User: The target is the BRCT domain of DNA ligase from Chlorobium chlorochromatii, and the binder is a nanobody. How does the starting design sit on it?

Target: QVNRNFEGMSLLFTGTLERYTRQQAAELVVERGGRVVESISKKTSLLVAGRDGGSKLDKAHKLGVRVISEDEFMGMM

Starting nanobody: DVQLVESGGGLVHPGGSLRLSCAASGRTSSIFLTGWFRQAPGKDREFVAAITRALRRTYYADSVQGRFTISRDNDKNSVYLQMNSLKPEDTAVYYCAAQLKAIISLLEEDYDYWGRGTQVTVSS

Folding the sequences together gives this model.
Amino acid sequence: QVNRNFEGMSLLFTGTLERYTRQQAAELVVERGGRVVESISKKTSLLVAGRDGGSKLDKAHKLGVRVISEDEFMGMM
Amino acid sequence: DVQLVESGGGLVHPGGSLRLSCAASGRTSSIFLTGWFRQAPGKDREFVAAITRALRRTYYADSVQGRFTISRDNDKNSVYLQMNSLKPEDTAVYYCAAQLKAIISLLEEDYDYWGRGTQVTVSS
């Protein structure tokens, strides 16, 4: 009964999330049809930036990858 | 590497219950999904149930839904299959399998590590 809101999407998590561990967040993505990547590329759909997630933000902006917060991630679930 | 050891198999009458255990060792923090598969003589190995490591989401084959319960004990790195209302059709070797790739899959080819199996026999 879980929706497929992330169908066809790839997500990368960076930094520390407030409500979920990285492993929990990965499961939430996968059960909604998405996949979790470990490296950013121009094909990455979303970068979910938690606290202290700074090193990948510049690369996301250069590659045109949309950056969202954990709150935005939760709203998209 | 991950090592998986099944236990708890045996002989039981129809309508009975058994609890299988799967103890994991090695790189257990890398496991995304742990599943149970079974193989009856002369048949292909089939999916039974699976549970995710972090949120403990569960998935069941239609043939066992409502009769079997998969669970996880994080402190013991163990996964369990409680099998109730057993039928002769449940007779099989049951295998524990672990998947490290972050996908939810019921297909045996997506599971990276396998135990040696434990025999369950349901007979009058």
């Amino acid at each position: 009964q879980v929706n497929r809101n992330f169908e066809g999407m790839s997500l990368l998590f960076t930094g520390t999330l407030e409500r979920y561990t990285r492993q929990q967040a990965a499961e939430l993505v996968v059960e909604r049809g998405g996949r979790v990547v470990e490296s950013i590329s121009k094909k990455t759909s979303l970068l979910v930036a938690g606290r202290d997630g700074g090193s990948k933000l510049d690369k996301a902006h250069k590659l045109g990858v949309r950056v969202i917060s954990e709150d935005e991630f939760m709203g998209m679930m | 590497d991950v090592q998986l050891v099944e236990s708890g198999g045996g002989l039981v009458h129809p309508g009975g219950s058994l609890r299988l255990s799967c103890a994991a060792s090695g790189r257990t923090s890398s496991i995304f999904l742990t599943g149970w598969f079974r193989q009856a003589p002369g048949k292909d190995r089939e999916f039974v149930a699976a549970i995710t490591r972090a949120l403990r989401r569960t998935y069941y084959a239609d043939s066992v839904q409502g009769r079997f319960t998969i669970s996880r004990d994080n402190d013991k790195n163990s996964v369990y299959l409680q099998m109730n209302s057993l039928k002769p059709e449940d007779t099989a070797v049951y295998y524990c399998a672990a998947q490290l790739k972050a996908i939810i899959s019921l297909l045996e080819e997506d599971y990276d590590y396998w135990g040696r199996g434990t025999q369950v026999t349901v007979s009058s």

Advisor: It rests against a helix, centred on the target's E27. All structures and binding effects here are predictions from computer-built interfaces, not measurements. Numbering runs sequentially along each chain, not by an antibody scheme.

The nanobody's CDR2 loop supplies most contacts. T52 packs against E27 and hydrogen-bonds to it, while R53, A54 and L55 bond to it through the backbone. A54 also lies against target Q23, Q24 and E27, and L55 against Q24, E27 and L28. Binder R57 packs against target E31 and forms a salt bridge with it. From CDR1, F32 covers target E27 and V30, and from CDR3, I104 meets V30.

User: What happens with L55G/R57K in CDR2?

Advisor: The modelled interface deteriorates sharply, and no reliable pose emerges. Glycine removes the side chain lying along target Q24, E27 and L28 and makes the loop more flexible, while lysine shortens the reach toward E31. Either replacement could contribute. The start remains the working design.

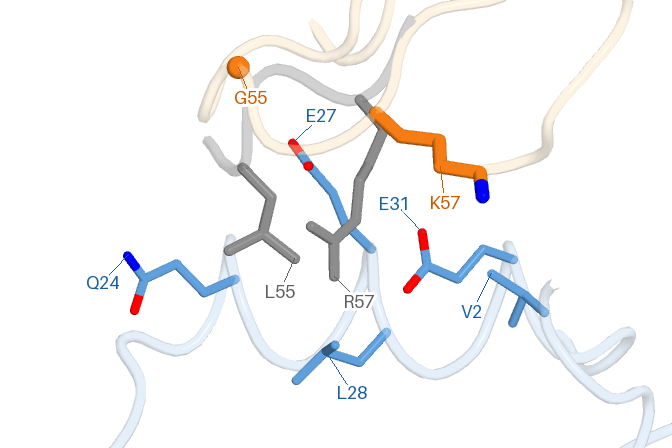
L55G/R57K laid onto the earlier pose near target Q24, E27, L28 and E31, with old side chains gray, new ones orange and target residues blue. In every panel, a dashed line is a polar contact in that particular model; the text counts only contacts that most of the models share.

User: And R53W/R56G, in the same loop?

Advisor: This variant is expected to reduce affinity and is set aside. W53 keeps the backbone bond to target E27, and position 56 only grazes E27 either way, so the contacts don't explain it. Losing positive charge near an acidic patch is one possibility.

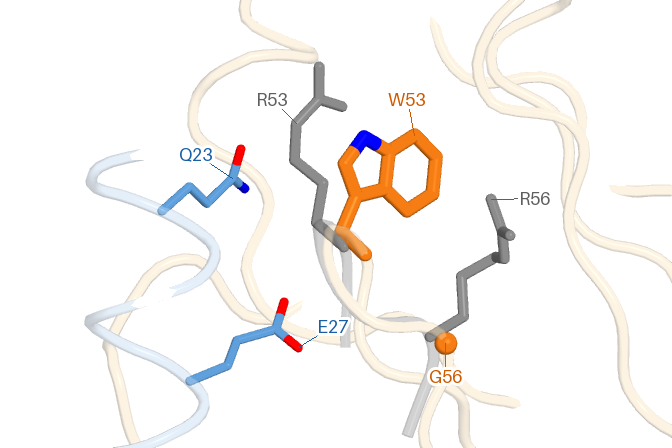
R53W/R56G beside target Q23 and E27.

User: What about S29N/R53Q/I104L, spread across the loops?

Advisor: The modelled interface deteriorates, so these are dropped. N29 brushes target Q23 as serine did, L104 still meets V30, and Q53 keeps the bond to E27 while adding packing against Q23. Binder I31 gains a backbone bond to Q23 and F32 reaches target A26, but A54 stops packing against E27. Added contacts need not mean a better fit.

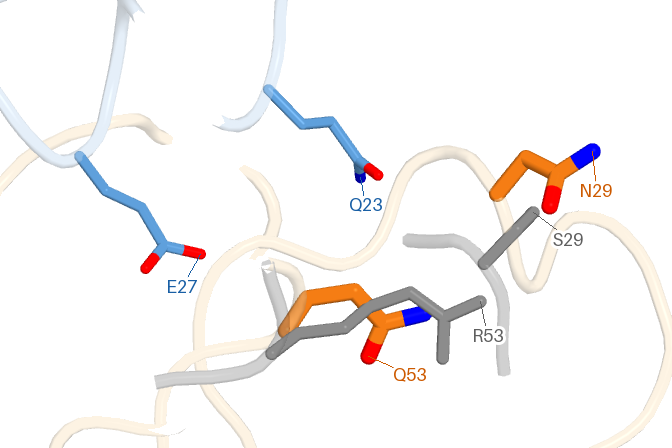
R53Q and S29N with target Q23 and E27.

User: How does T52R/R57K fare?

Advisor: It is expected to reduce affinity greatly and is discarded. With no dependable pose, the cause is an inference: threonine fits closely against target E27 and hydrogen-bonds to it, and arginine may be too long for that spot despite its complementary charge. R57K could also contribute.

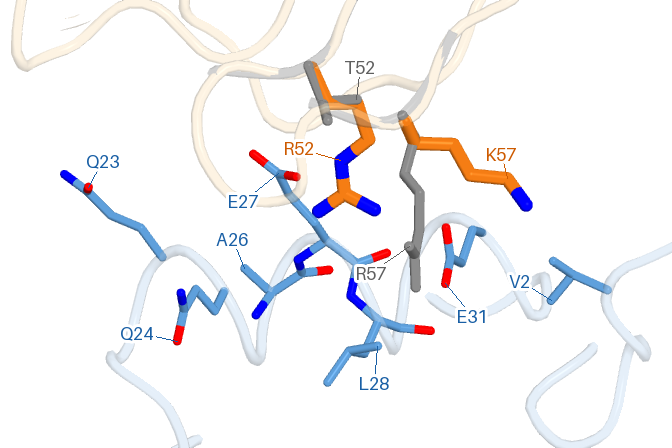
T52R/R57K overlaid on the earlier pose, with target residues including E27 and E31.

User: What does T52N/A54K do?

Advisor: The modelled interface deteriorates severely, leaving no trustworthy pose and nothing to carry forward. Asparagine can hydrogen-bond, but with different geometry from threonine. Lysine puts a long chain where alanine's methyl group nestles among target Q23, Q24 and E27, so crowding is plausible.

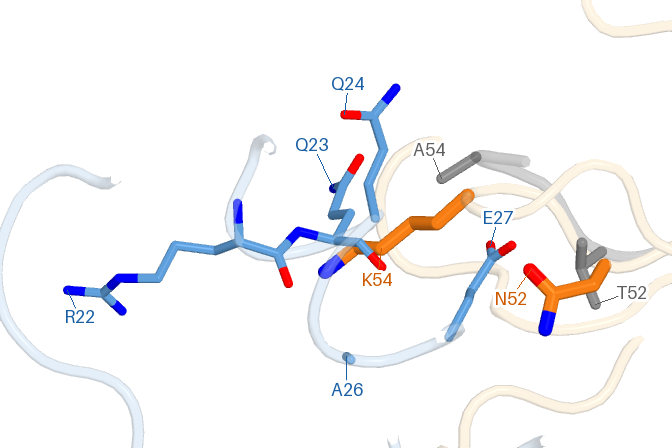
A54K/T52N placed on the earlier pose near target Q23, Q24 and E27.

User: What about T34S in CDR1 with Y59H in CDR2?

Advisor: The pair is expected to enhance affinity, and this variant becomes the working design. Position 34 has no persistent target contact before or after, and H59 gives up tyrosine's faint touch on target E31. Elsewhere, binder S29 gains a backbone hydrogen bond to target Q23. The loops may settle differently, though neither replacement can be credited alone.

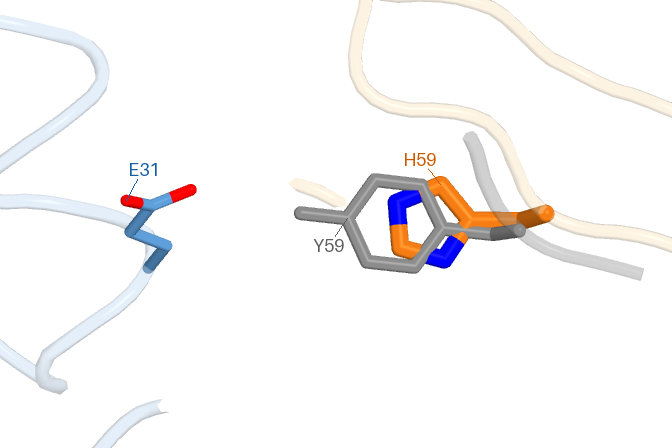
Y59H beside target E31.

User: And R56G with Q99I/L100V in CDR3?

Advisor: The modelled interface improves, and all three join the working design. Position 56 still only skims target E27, and positions 99 and 100 make no lasting contact, so any benefit is presumably indirect, perhaps through loop shape. R56G also appeared in an unfavorable variant, which shows how much the accompanying replacements can matter.

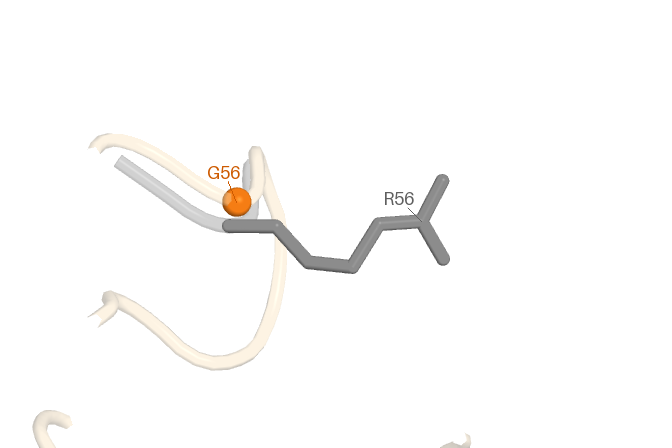
R56G, with no target residue close enough to be drawn.

User: How does T52L/A54F turn out?

Advisor: A large reduction in affinity is expected, and the working design stays. L52 packs against target E27 and E31 but has no hydroxyl, so the hydrogen bond to E27 disappears. F54 keeps its backbone bond and its packing on Q23 and E27, yet loses Q24. Greasy bulk seems a poor substitute for a close, polar fit.

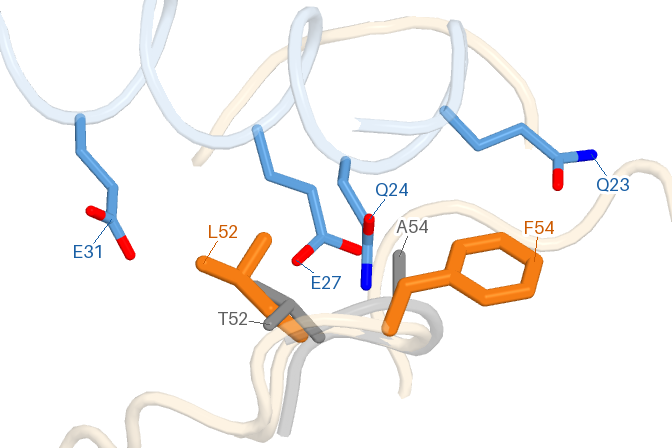
A54F/T52L among target Q23, Q24, E27 and E31.

User: What about A54H/I104R?

Advisor: The modelled interface deteriorates markedly, and the pair is rejected. H54 keeps the backbone bond to target E27 but no longer packs against it. I104, which in the working design lies against target V30 and E31, becomes an arginine that retains V30 and forms a salt bridge with E31. That bridge isn't enough: bulk at 54, charge beside hydrophobic V30, or both may outweigh it.

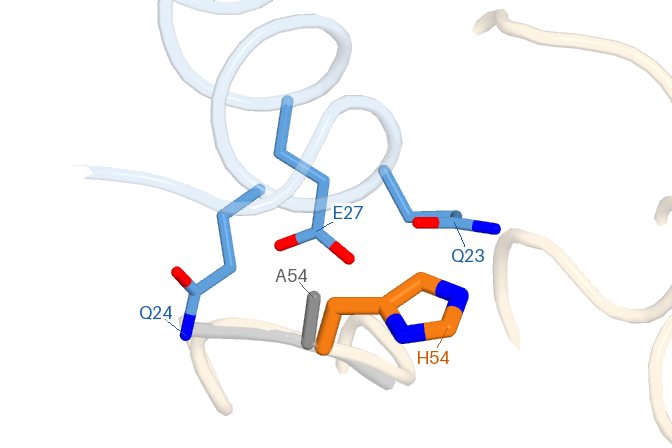
A54H with target Q23, Q24 and E27.

User: And I103L/L106R in CDR3?

Advisor: This variant is expected to enhance affinity and takes over as the working design. L103 brushes target V30 just as isoleucine did, and position 106 remains without a stable contact. The gain appears nearby, where binder A102 now packs against V36 on a target strand. The pair may reposition CDR3 to reach beyond the helix.

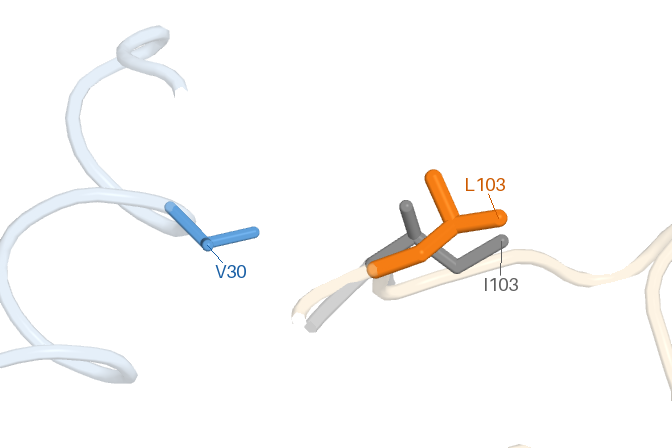
I103L next to target V30.

User: What comes of T52N/A54N/L55I?

Advisor: The modelled interface deteriorates drastically, with no convincing pose, so none is kept. All three original residues pack against target E27 and hydrogen-bond to it. Asparagine alters the bonding geometry at 52 and adds bulk at 54, while isoleucine branches closer to the backbone than leucine. Together they may distort the loop around E27.

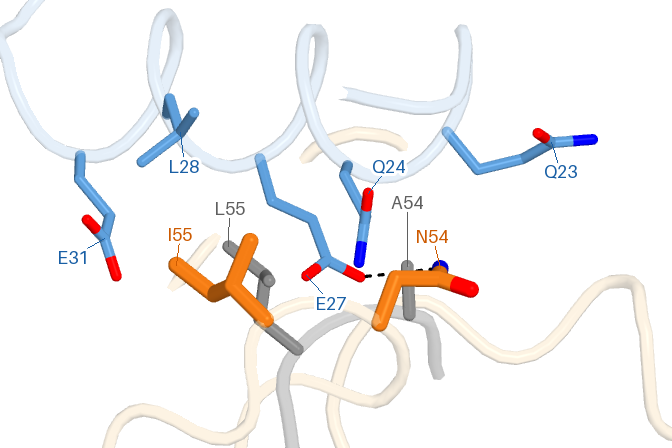
A54N and L55I laid onto the earlier pose near target Q23, Q24, E27, L28 and E31.

User: How about F32L/L103Y?

Advisor: Affinity is expected to fall steeply, and the pair is left behind. No pose is reliable. In the working design, F32's flat ring spans target A26, E27 and V30, a surface leucine may cover less well. Tyrosine also adds bulk where L103 only grazes V30, so the ring's loss isn't necessarily the whole cause.

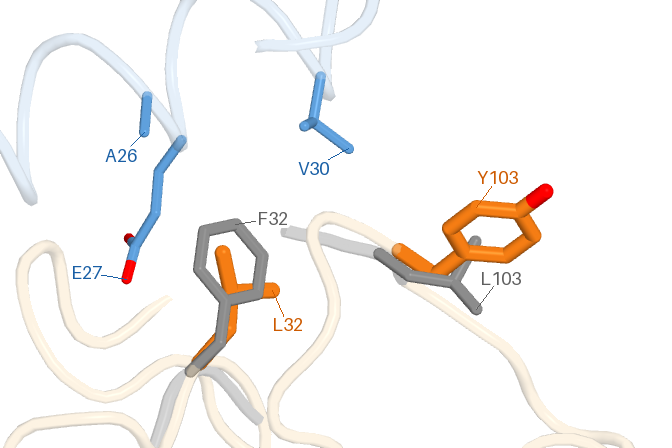
F32L/L103Y with target A26, E27 and V30.

User: What does A102G/I104V do?

Advisor: It is expected to reduce affinity, leaving the working design unchanged. Each replacement trims away a carbon. G102 loses the packing against target V36 and merely brushes V30, while V104 trades firm contact with V30 and E31 for a light touch on V30. The shorter residues seem unable to fill this largely nonpolar patch.

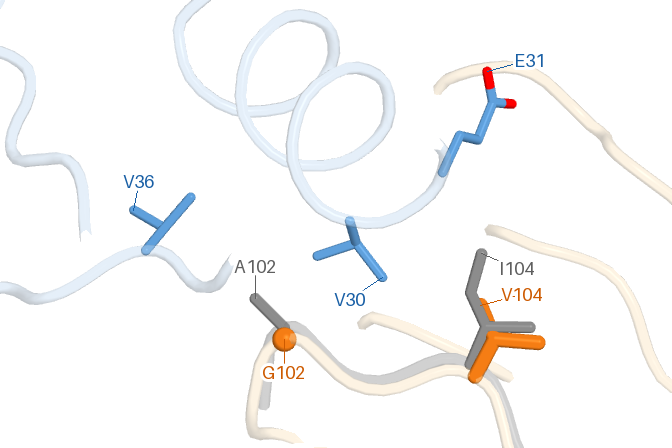
A102G/I104V near target V30, E31 and V36.

User: And F32R/R53H/R57K?

Advisor: The modelled interface deteriorates heavily, so these go no further. R32 packs against target Q23, abandoning the A26, E27 and V30 surface that phenylalanine covered. H53 keeps the backbone bond to E27, and K57 keeps the salt bridge to E31. That makes position 32 the likeliest cause, although it isn't tested alone.

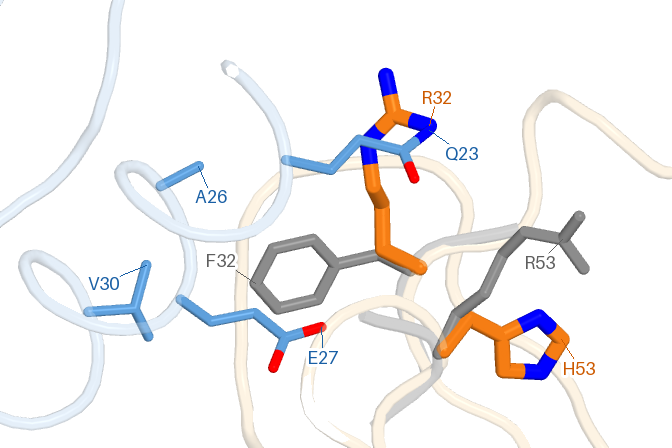
F32R and R53H with target Q23, A26, E27 and V30.

User: What about T52V/L55I?

Advisor: A large loss of affinity is expected, with no credible pose, and the working design stands. Valine resembles threonine in shape but lacks the hydroxyl for bonding to target E27. Isoleucine matches leucine's size but may sit differently along Q24, E27 and L28. Even conservative replacements can matter at such close contacts.

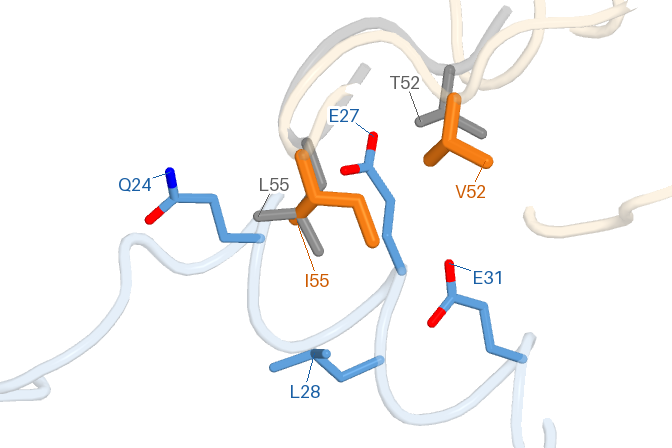
L55I/T52V overlaid on the earlier pose beside target Q24, E27, L28 and E31.

User: How does R53W/L103R fare?

Advisor: The modelled interface deteriorates, and the pair is not adopted. W53 loses the backbone bond to target E27 and now only grazes it. R103 brushes V30 as leucine did, but neighboring binder A102 loses its packing against target V36. Both loops appear less well seated.

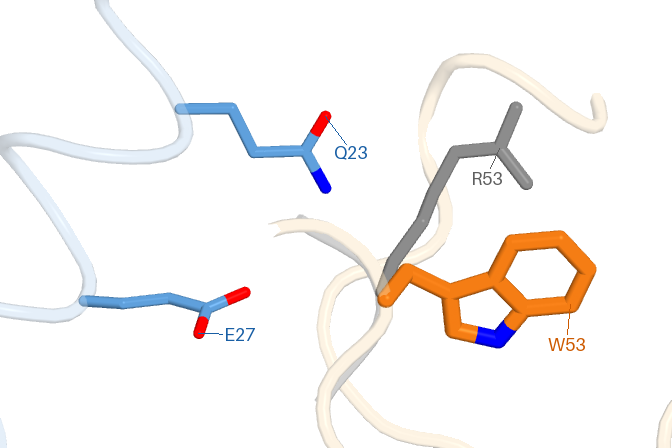
R53W beside target Q23 and E27.

User: Which design comes out best overall?

Advisor: The one carrying T34S/R56G/Y59H/Q99I/L100V/I103L/L106R. It is expected to enhance affinity greatly over the start, and its modelled interface is a confident one.

Final nanobody: DVQLVESGGGLVHPGGSLRLSCAASGRTSSIFLSGWFRQAPGKDREFVAAITRALGRTHYADSVQGRFTISRDNDKNSVYLQMNSLKPEDTAVYYCAAIVKALISRLEEDYDYWGRGTQVTVSS

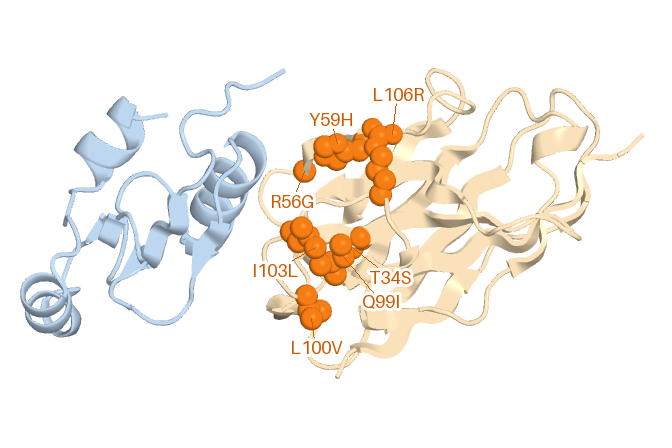
The whole final complex, with the target pale blue, the binder pale orange and side chains that differ from the start as orange spheres.

User: So what does this target want from a binder?

Advisor: The predictions favor preserving the grip on target E27 and adjusting its surroundings, since every retained replacement sits at a position with little or no direct contact.

In the binder's CDR2, they favor a small hydroxyl-bearing T52 and backbone bonds to E27 from positions 53 to 55, with a compact A54 and with L55 lying along target Q24 and L28. Binder R57 supplies a positive partner for target E31. Every variant replacing R53 or R57 fares worse, although lysine at 57 can keep the salt bridge.

On the more hydrophobic side, they favor aromatic F32 over target A26, E27 and V30, the binder's A102 against target V36, and I104 against V30 and E31.

They disfavor bulk at 52 or 54, losing the hydroxyl at 52 or the ring at 32, reshaping L55, and trimming 102 and 104. Because replacements always come in groups, these preferences are inferences from recurring patterns and contacts.